# Edits to a minibinder against MntR

The target is the transcriptional regulator MntR from Desulfobacterales.

Target sequence: MQGLSENLENYLETILELQRENTVARVKDIAEKIGVLSGTVTSALRTLSEKGLVNYKPYSFITLTPEGERIAMEVLRRHHVIKDFLHCVLLLDEDRAEENACRMEHAMDKVAINRLVQFIDYVHQCPRAGEDWIANFNTFFSRNRIVESNCPDCLDKCMTRYSRKRTASDDTDISS

Starting binder: NPLTEKEQAIIEMIEHAYKIAVDNAARAIEEFKAGEISRAELIRRLRRAARKFGENVEEALSQ

All structures and binding effects here were predicted from computer-generated models, not measured.

## The first helix and the target's loops

With A9G, the binder was predicted to grip the target more tightly than the starting design did. Position 9, in the binder's first helix, made no steady contact as either alanine or glycine. Further along, binder H16 picked up target F61 while binder M13 lost target S60. The helix may have settled a little differently, though the contacts did not clearly explain the gain. A9G was carried forward.

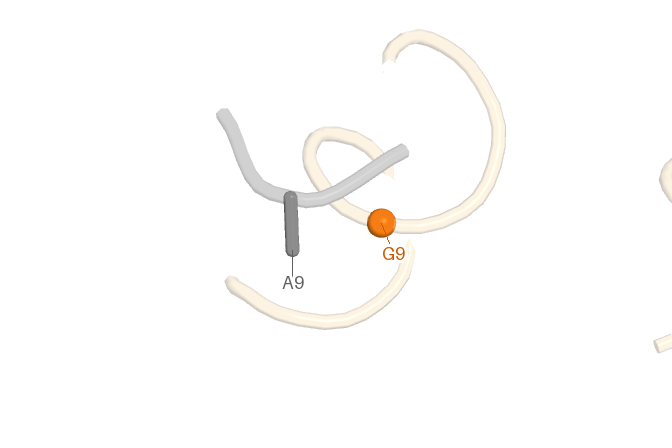
Binder edit A9G, with the old side chain in gray and the new in orange; target residues, blue in these close-ups, are too distant to be drawn here. The close-ups each come from a single predicted structure, whose polar contacts are dashed; the description keeps to bonds found in a majority of the models.

Applied to the best design so far, K52F was predicted to strongly disfavor binding. K52, in the binder's second helix, had rested against target N22, and with phenylalanine there the complex could not be modelled reliably. A rigid, greasy ring may suit this polar loop less well than a flexible lysine.

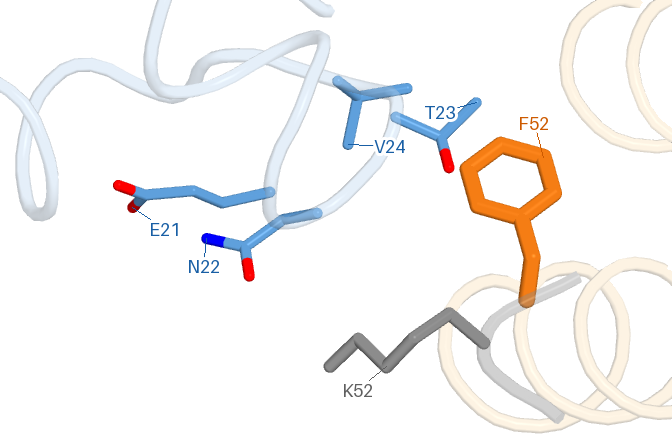
Binder edit K52F beside target E21, N22, T23 and V24.

The M13Y/H16F design was expected to bind more tightly than the best design so far. Binder M13 had touched only target F61, whereas tyrosine also reached V24 and R26. Binder F16 kept the histidine's partners, target Q19, V24, F61 and T63, while binder N56 lost touch with V24. These rings plausibly covered the hydrophobic patch at V24 and F61 better, but neither edit could be credited separately. Both were kept, and this became the best design so far.

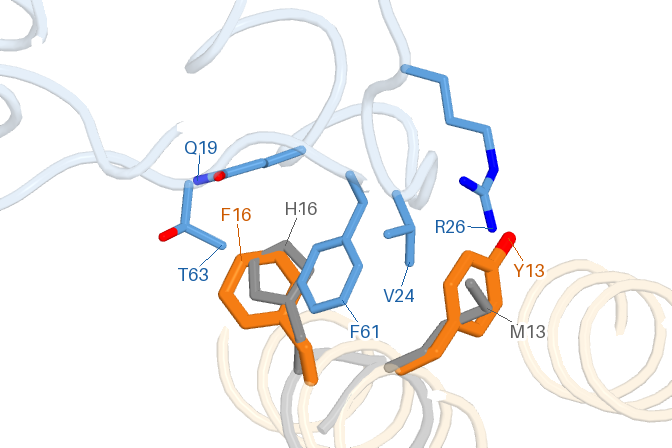
Binder edits M13Y and H16F with target Q19, V24, R26, F61 and T63.

## Around target N22 and T23

A17V/N56P was predicted to weaken binding greatly. Binder position 17 only grazed target V24, before and after. Binder N56 had hydrogen-bonded to the backbone of target N22, and proline made no lasting contact. Proline also lacks a backbone NH and could have distorted the second helix, although the valine may have shared the blame.

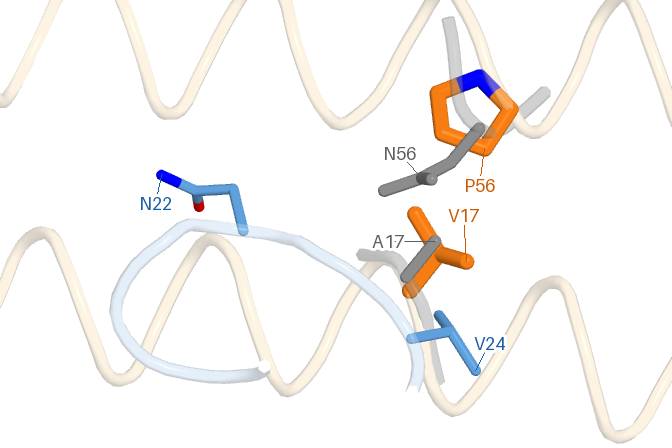
Binder edits A17V and N56P near target N22 and V24.

In the I20N design, the modelled interaction was much weaker. Binder I20 had nestled against target Q19, N22 and T23. Asparagine kept only T23, adding a hydrogen bond to its backbone, and the binder shifted. Binder R48 gained a hydrogen bond to target N22 while binder N24 lost its own. The new polar contacts apparently could not replace the fit of a branched, nonpolar side chain.

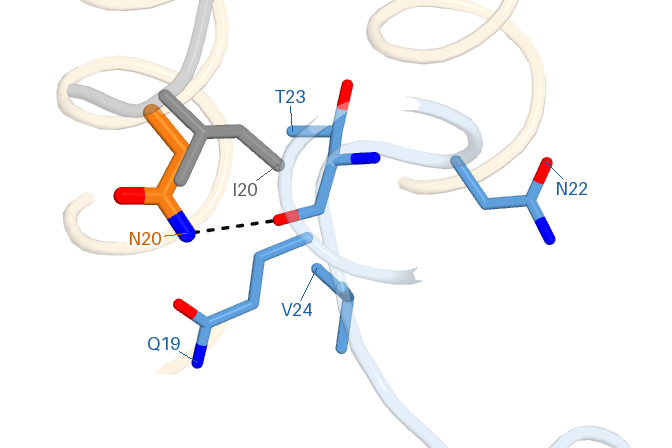
Binder edit I20N with target Q19, N22, T23 and V24.

N24G gave a looser predicted grip than the best design so far had. Binder N24 had hydrogen-bonded to target N22 and the backbone of Q19, and lain against R20. Glycine did none of this, and binder R48 also lost its bond to the backbone of target E21. The amide, which can both donate and accept hydrogen bonds, probably helped anchor the helix here.

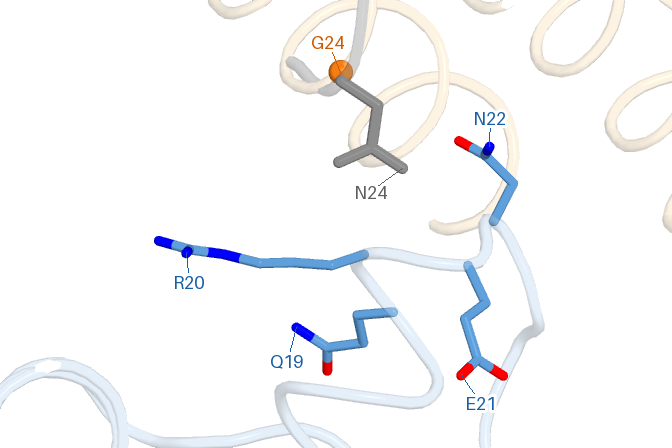
Binder edit N24G with target Q19, R20, E21 and N22.

## The V24 and F61 patch and its neighbors

F16L/R27Q was computed to disfavor binding heavily. Leucine at binder position 16 retained target V24, F61 and T63 but no longer reached Q19. Binder R27 had lain against target R20 despite their like charges, and glutamine gave up that contact. Binder I20 also lost target T23, while binder N56 regained V24. Lost packing may have outweighed any relief of charge repulsion, though the two edits could not be separated.

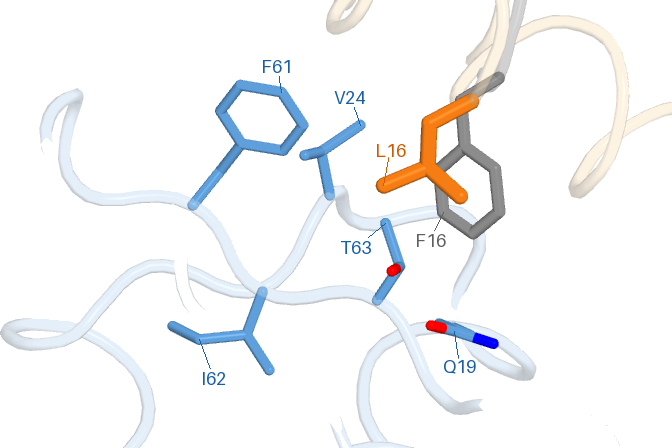
Binder edit F16L with target Q19, V24, F61, I62 and T63.

The F16Y/A49E design was expected to bind far more weakly than the best design so far. Binder Y16 lost target Q19, and E49 lost the alanine's faint contact with target N22. The binder moved: its K6 met target Y59, and its E12 formed a salt bridge with target K57 and a hydrogen bond with S60. Meanwhile binder Y13 left target F61, and binder I20 left Q19 and T23. Either the added hydroxyl or the new charge could have displaced the central packing.

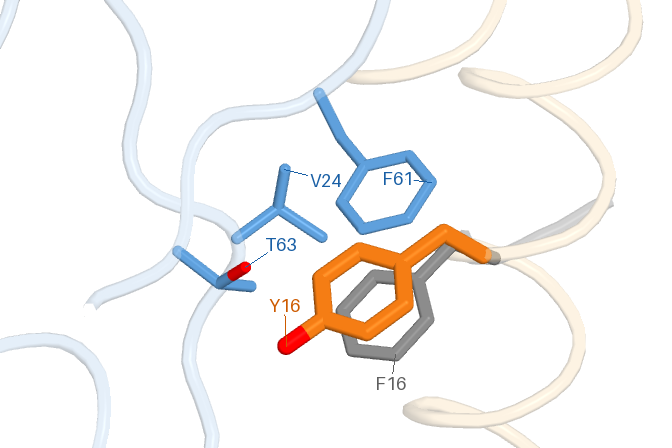
Binder edit F16Y with target V24, F61 and T63, the old binder overlaid on the new pose.

Y13E/E15Q was predicted to leave binding about unchanged, so it was not kept. Binder E13 still touched target V24 and F61, and replaced the ring's contact with R26 by a salt bridge. Binder position 15 had no steady partner either way, and binder N56 regained target V24. Charge pairing may have made up for the missing ring.

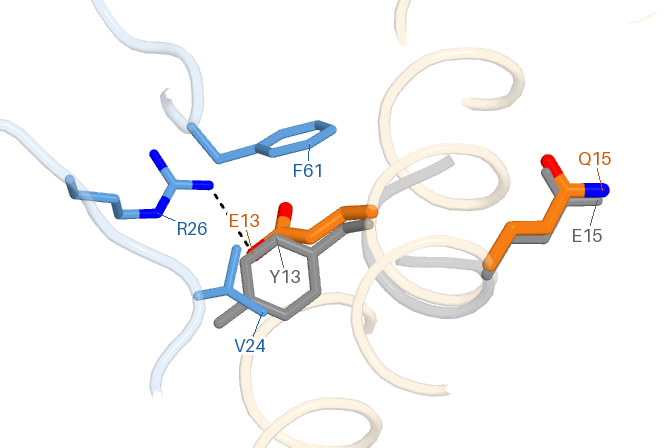
Binder edits Y13E and E15Q, shown with target V24, R26 and F61.

In the Y13W/R48A design, the modelled interaction was roughly preserved, and the best design so far stood. Binder W13 met the same target residues as tyrosine, V24, R26 and F61. At binder position 48, in the second helix, alanine gave up the hydrogen bond to the backbone of target E21 and merely brushed N22. Unless the edits offset each other, neither the bigger ring nor that bond mattered much.

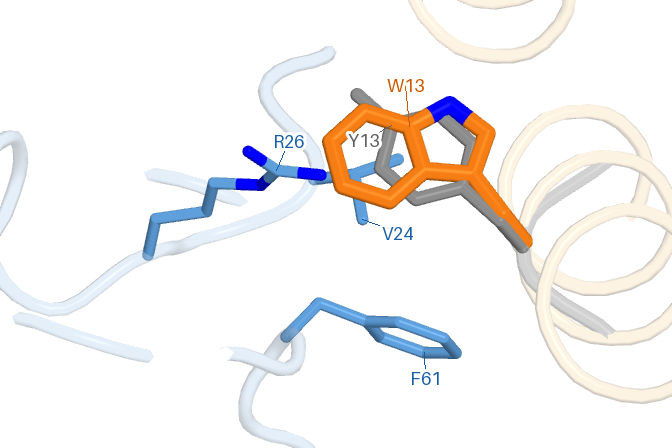
Binder edit Y13W with target V24, R26 and F61, the old binder overlaid on the new pose.

With Y13F/A17S, the binder was predicted to hold the target more loosely than the best design so far did. Binder F13 kept target V24 and F61 but lost R26. Binder S17 hydrogen-bonded to target T23, where alanine had only skimmed V24. The cost could have come from losing R26 or from placing a polar hydroxyl at position 17.

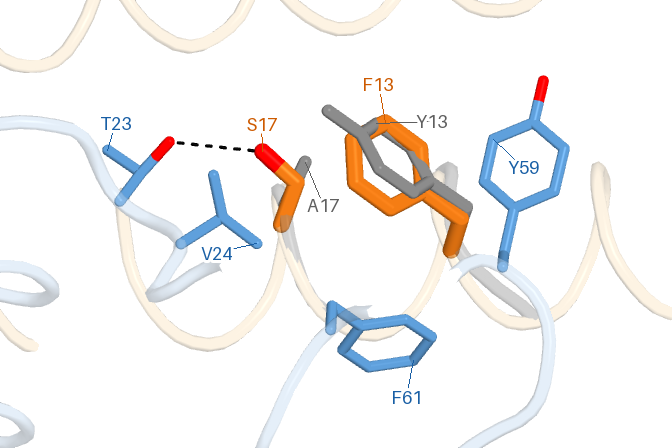
Binder edits Y13F and A17S with target T23, V24, Y59 and F61, the old binder overlaid on the new pose.

## The E21 to R26 stretch of the target

Applied to the best design so far, R48K was computed to be about neutral for binding, and was not adopted. Binder K48 kept the positive charge but lost the hydrogen bond to the backbone of target E21, only brushing E21 and N22. This single edit suggested that the bond was dispensable.

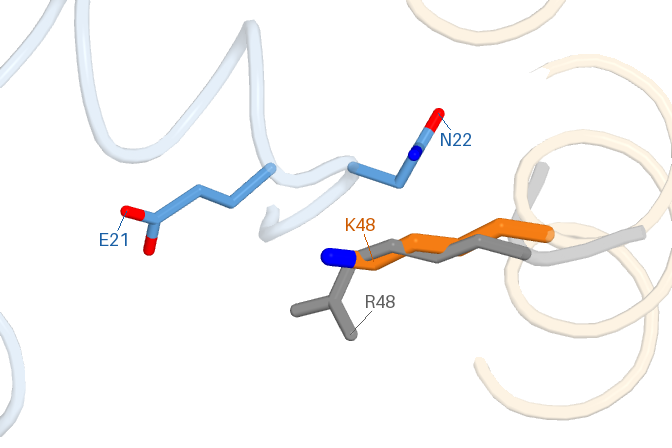
Binder edit R48K beside target E21 and N22.

The Y13K/N24V design was expected to bind much more weakly, and it yielded no trustworthy model of the complex. Lysine replaced the binder ring that had covered target V24, R26 and F61, and might have been repelled by R26. Valine could not make binder N24's side-chain hydrogen bonds to target Q19 and N22. Either edit, or both, could have been responsible.

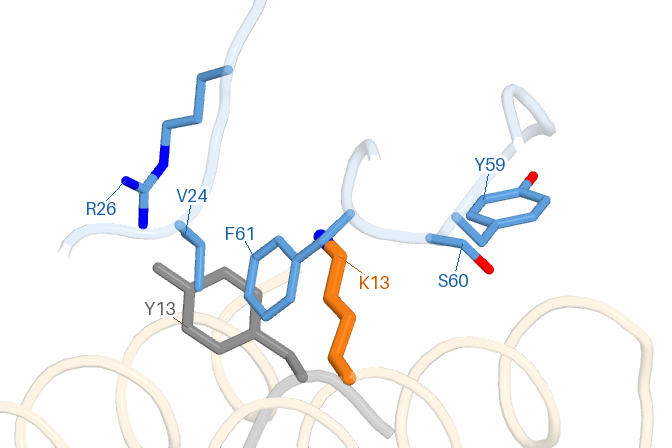
Binder edit Y13K with target V24, R26, Y59, S60 and F61.

R48L was predicted to make little difference to binding, and was also left behind. Binder L48 lost the bond to the backbone of target E21 and made only glancing contact with N22. The position evidently did not require a positive charge.

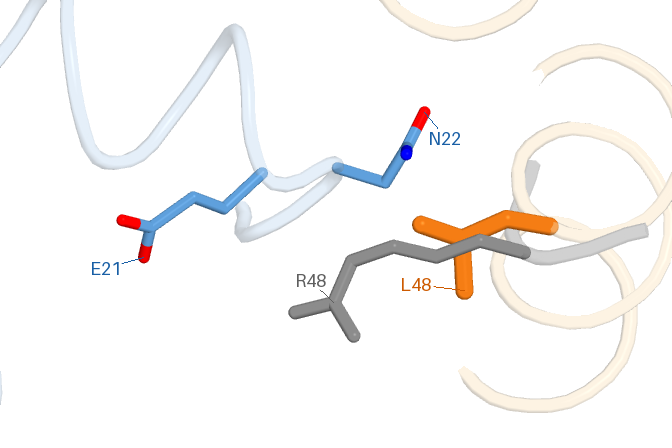
Binder edit R48L beside target E21 and N22.

In the A17T design, the modelled interaction was sharply weakened. Binder T17 only lightly touched target T23 and V24, much as alanine had touched V24, yet the binder shifted. Its F16 lost target V24, and its I20 and N24 lost their contacts with target N22. New hydrogen bonds, from the backbone of binder E5 to target Y59 and from binder N56 to target T23, did not appear to compensate. Together with the valine and serine designs, this suggested little room for anything beyond alanine.

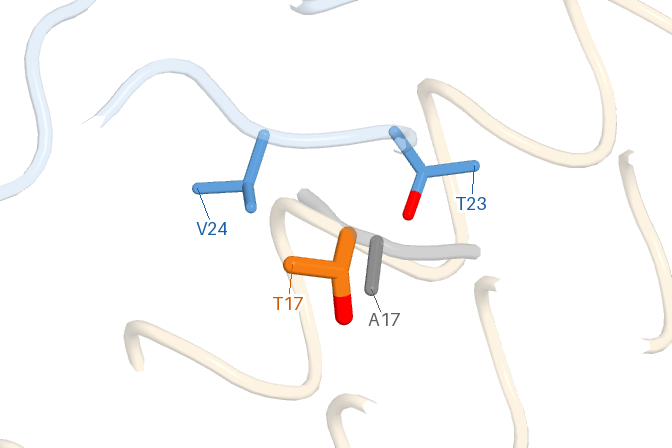
Binder edit A17T with target T23 and V24.

With R48H, the predicted grip was far looser than that of the best design so far. Binder H48 kept the hydrogen bond to the backbone of target E21, but binder F16 lost target Q19, and binder I20 and N24 lost their contacts with target N22. Since lysine and leucine were tolerated without that bond, the short, rigid histidine may have maintained it at the expense of more valuable contacts.

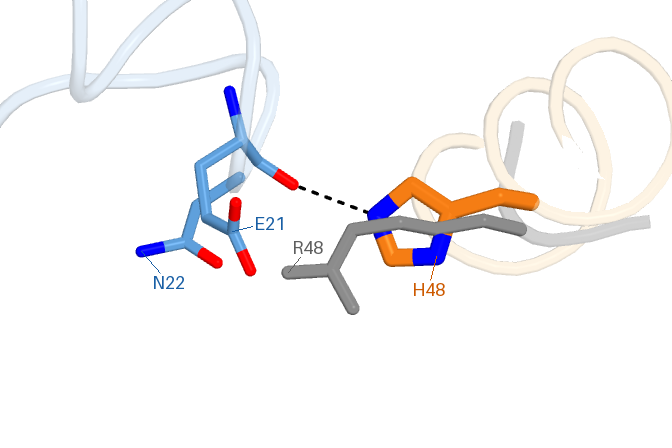
Binder edit R48H beside target E21 and N22.

## What this surface of MntR wants

The best design overall was A9G/M13Y/H16F, which had a confidently modelled interface and was predicted to bind far better than the starting design.

Final binder: NPLTEKEQGIIEYIEFAYKIAVDNAARAIEEFKAGEISRAELIRRLRRAARKFGENVEEALSQ

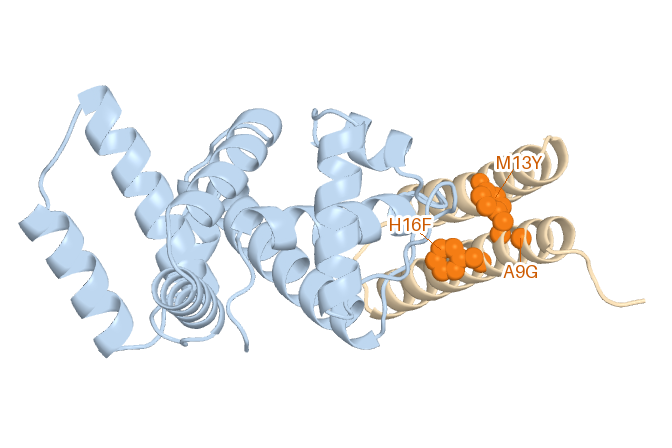
The whole final complex, with the target in pale blue, the binder in pale orange and side chains that differ from the start as orange spheres.

The predictions favored an interface carried mainly by binder positions 13, 16, 20 and 24 on the first helix. Position 13 did well with a side chain that covered target V24 and F61 and also reached R26: tyrosine or, in paired edits, tryptophan or glutamate. Position 16 did best as phenylalanine, spanning target Q19, V24, F61 and T63, although its alternatives were never tried alone. Position 20 favored nonpolar isoleucine against the target's Q19 to T23 stretch, and position 24 favored asparagine for its hydrogen bonds to target Q19 and N22.

Around that core, the predictions favored glycine at binder position 9, alanine at 17 and lysine at 52. Binder R27 and N56 were changed only in unfavorable pairs, so keeping them was the cautious choice. Position 48 accepted arginine, lysine, leucine and, in a pair, alanine.

The single edits predicted to harm binding were threonine at binder position 17, asparagine at 20, glycine at 24, histidine at 48 and phenylalanine at 52. Lysine at 13 and proline at 56 were also suspect, on weaker evidence from paired edits. New hydrogen bonds and salt bridges did not pay off in the predictions when they came at the cost of the central packing.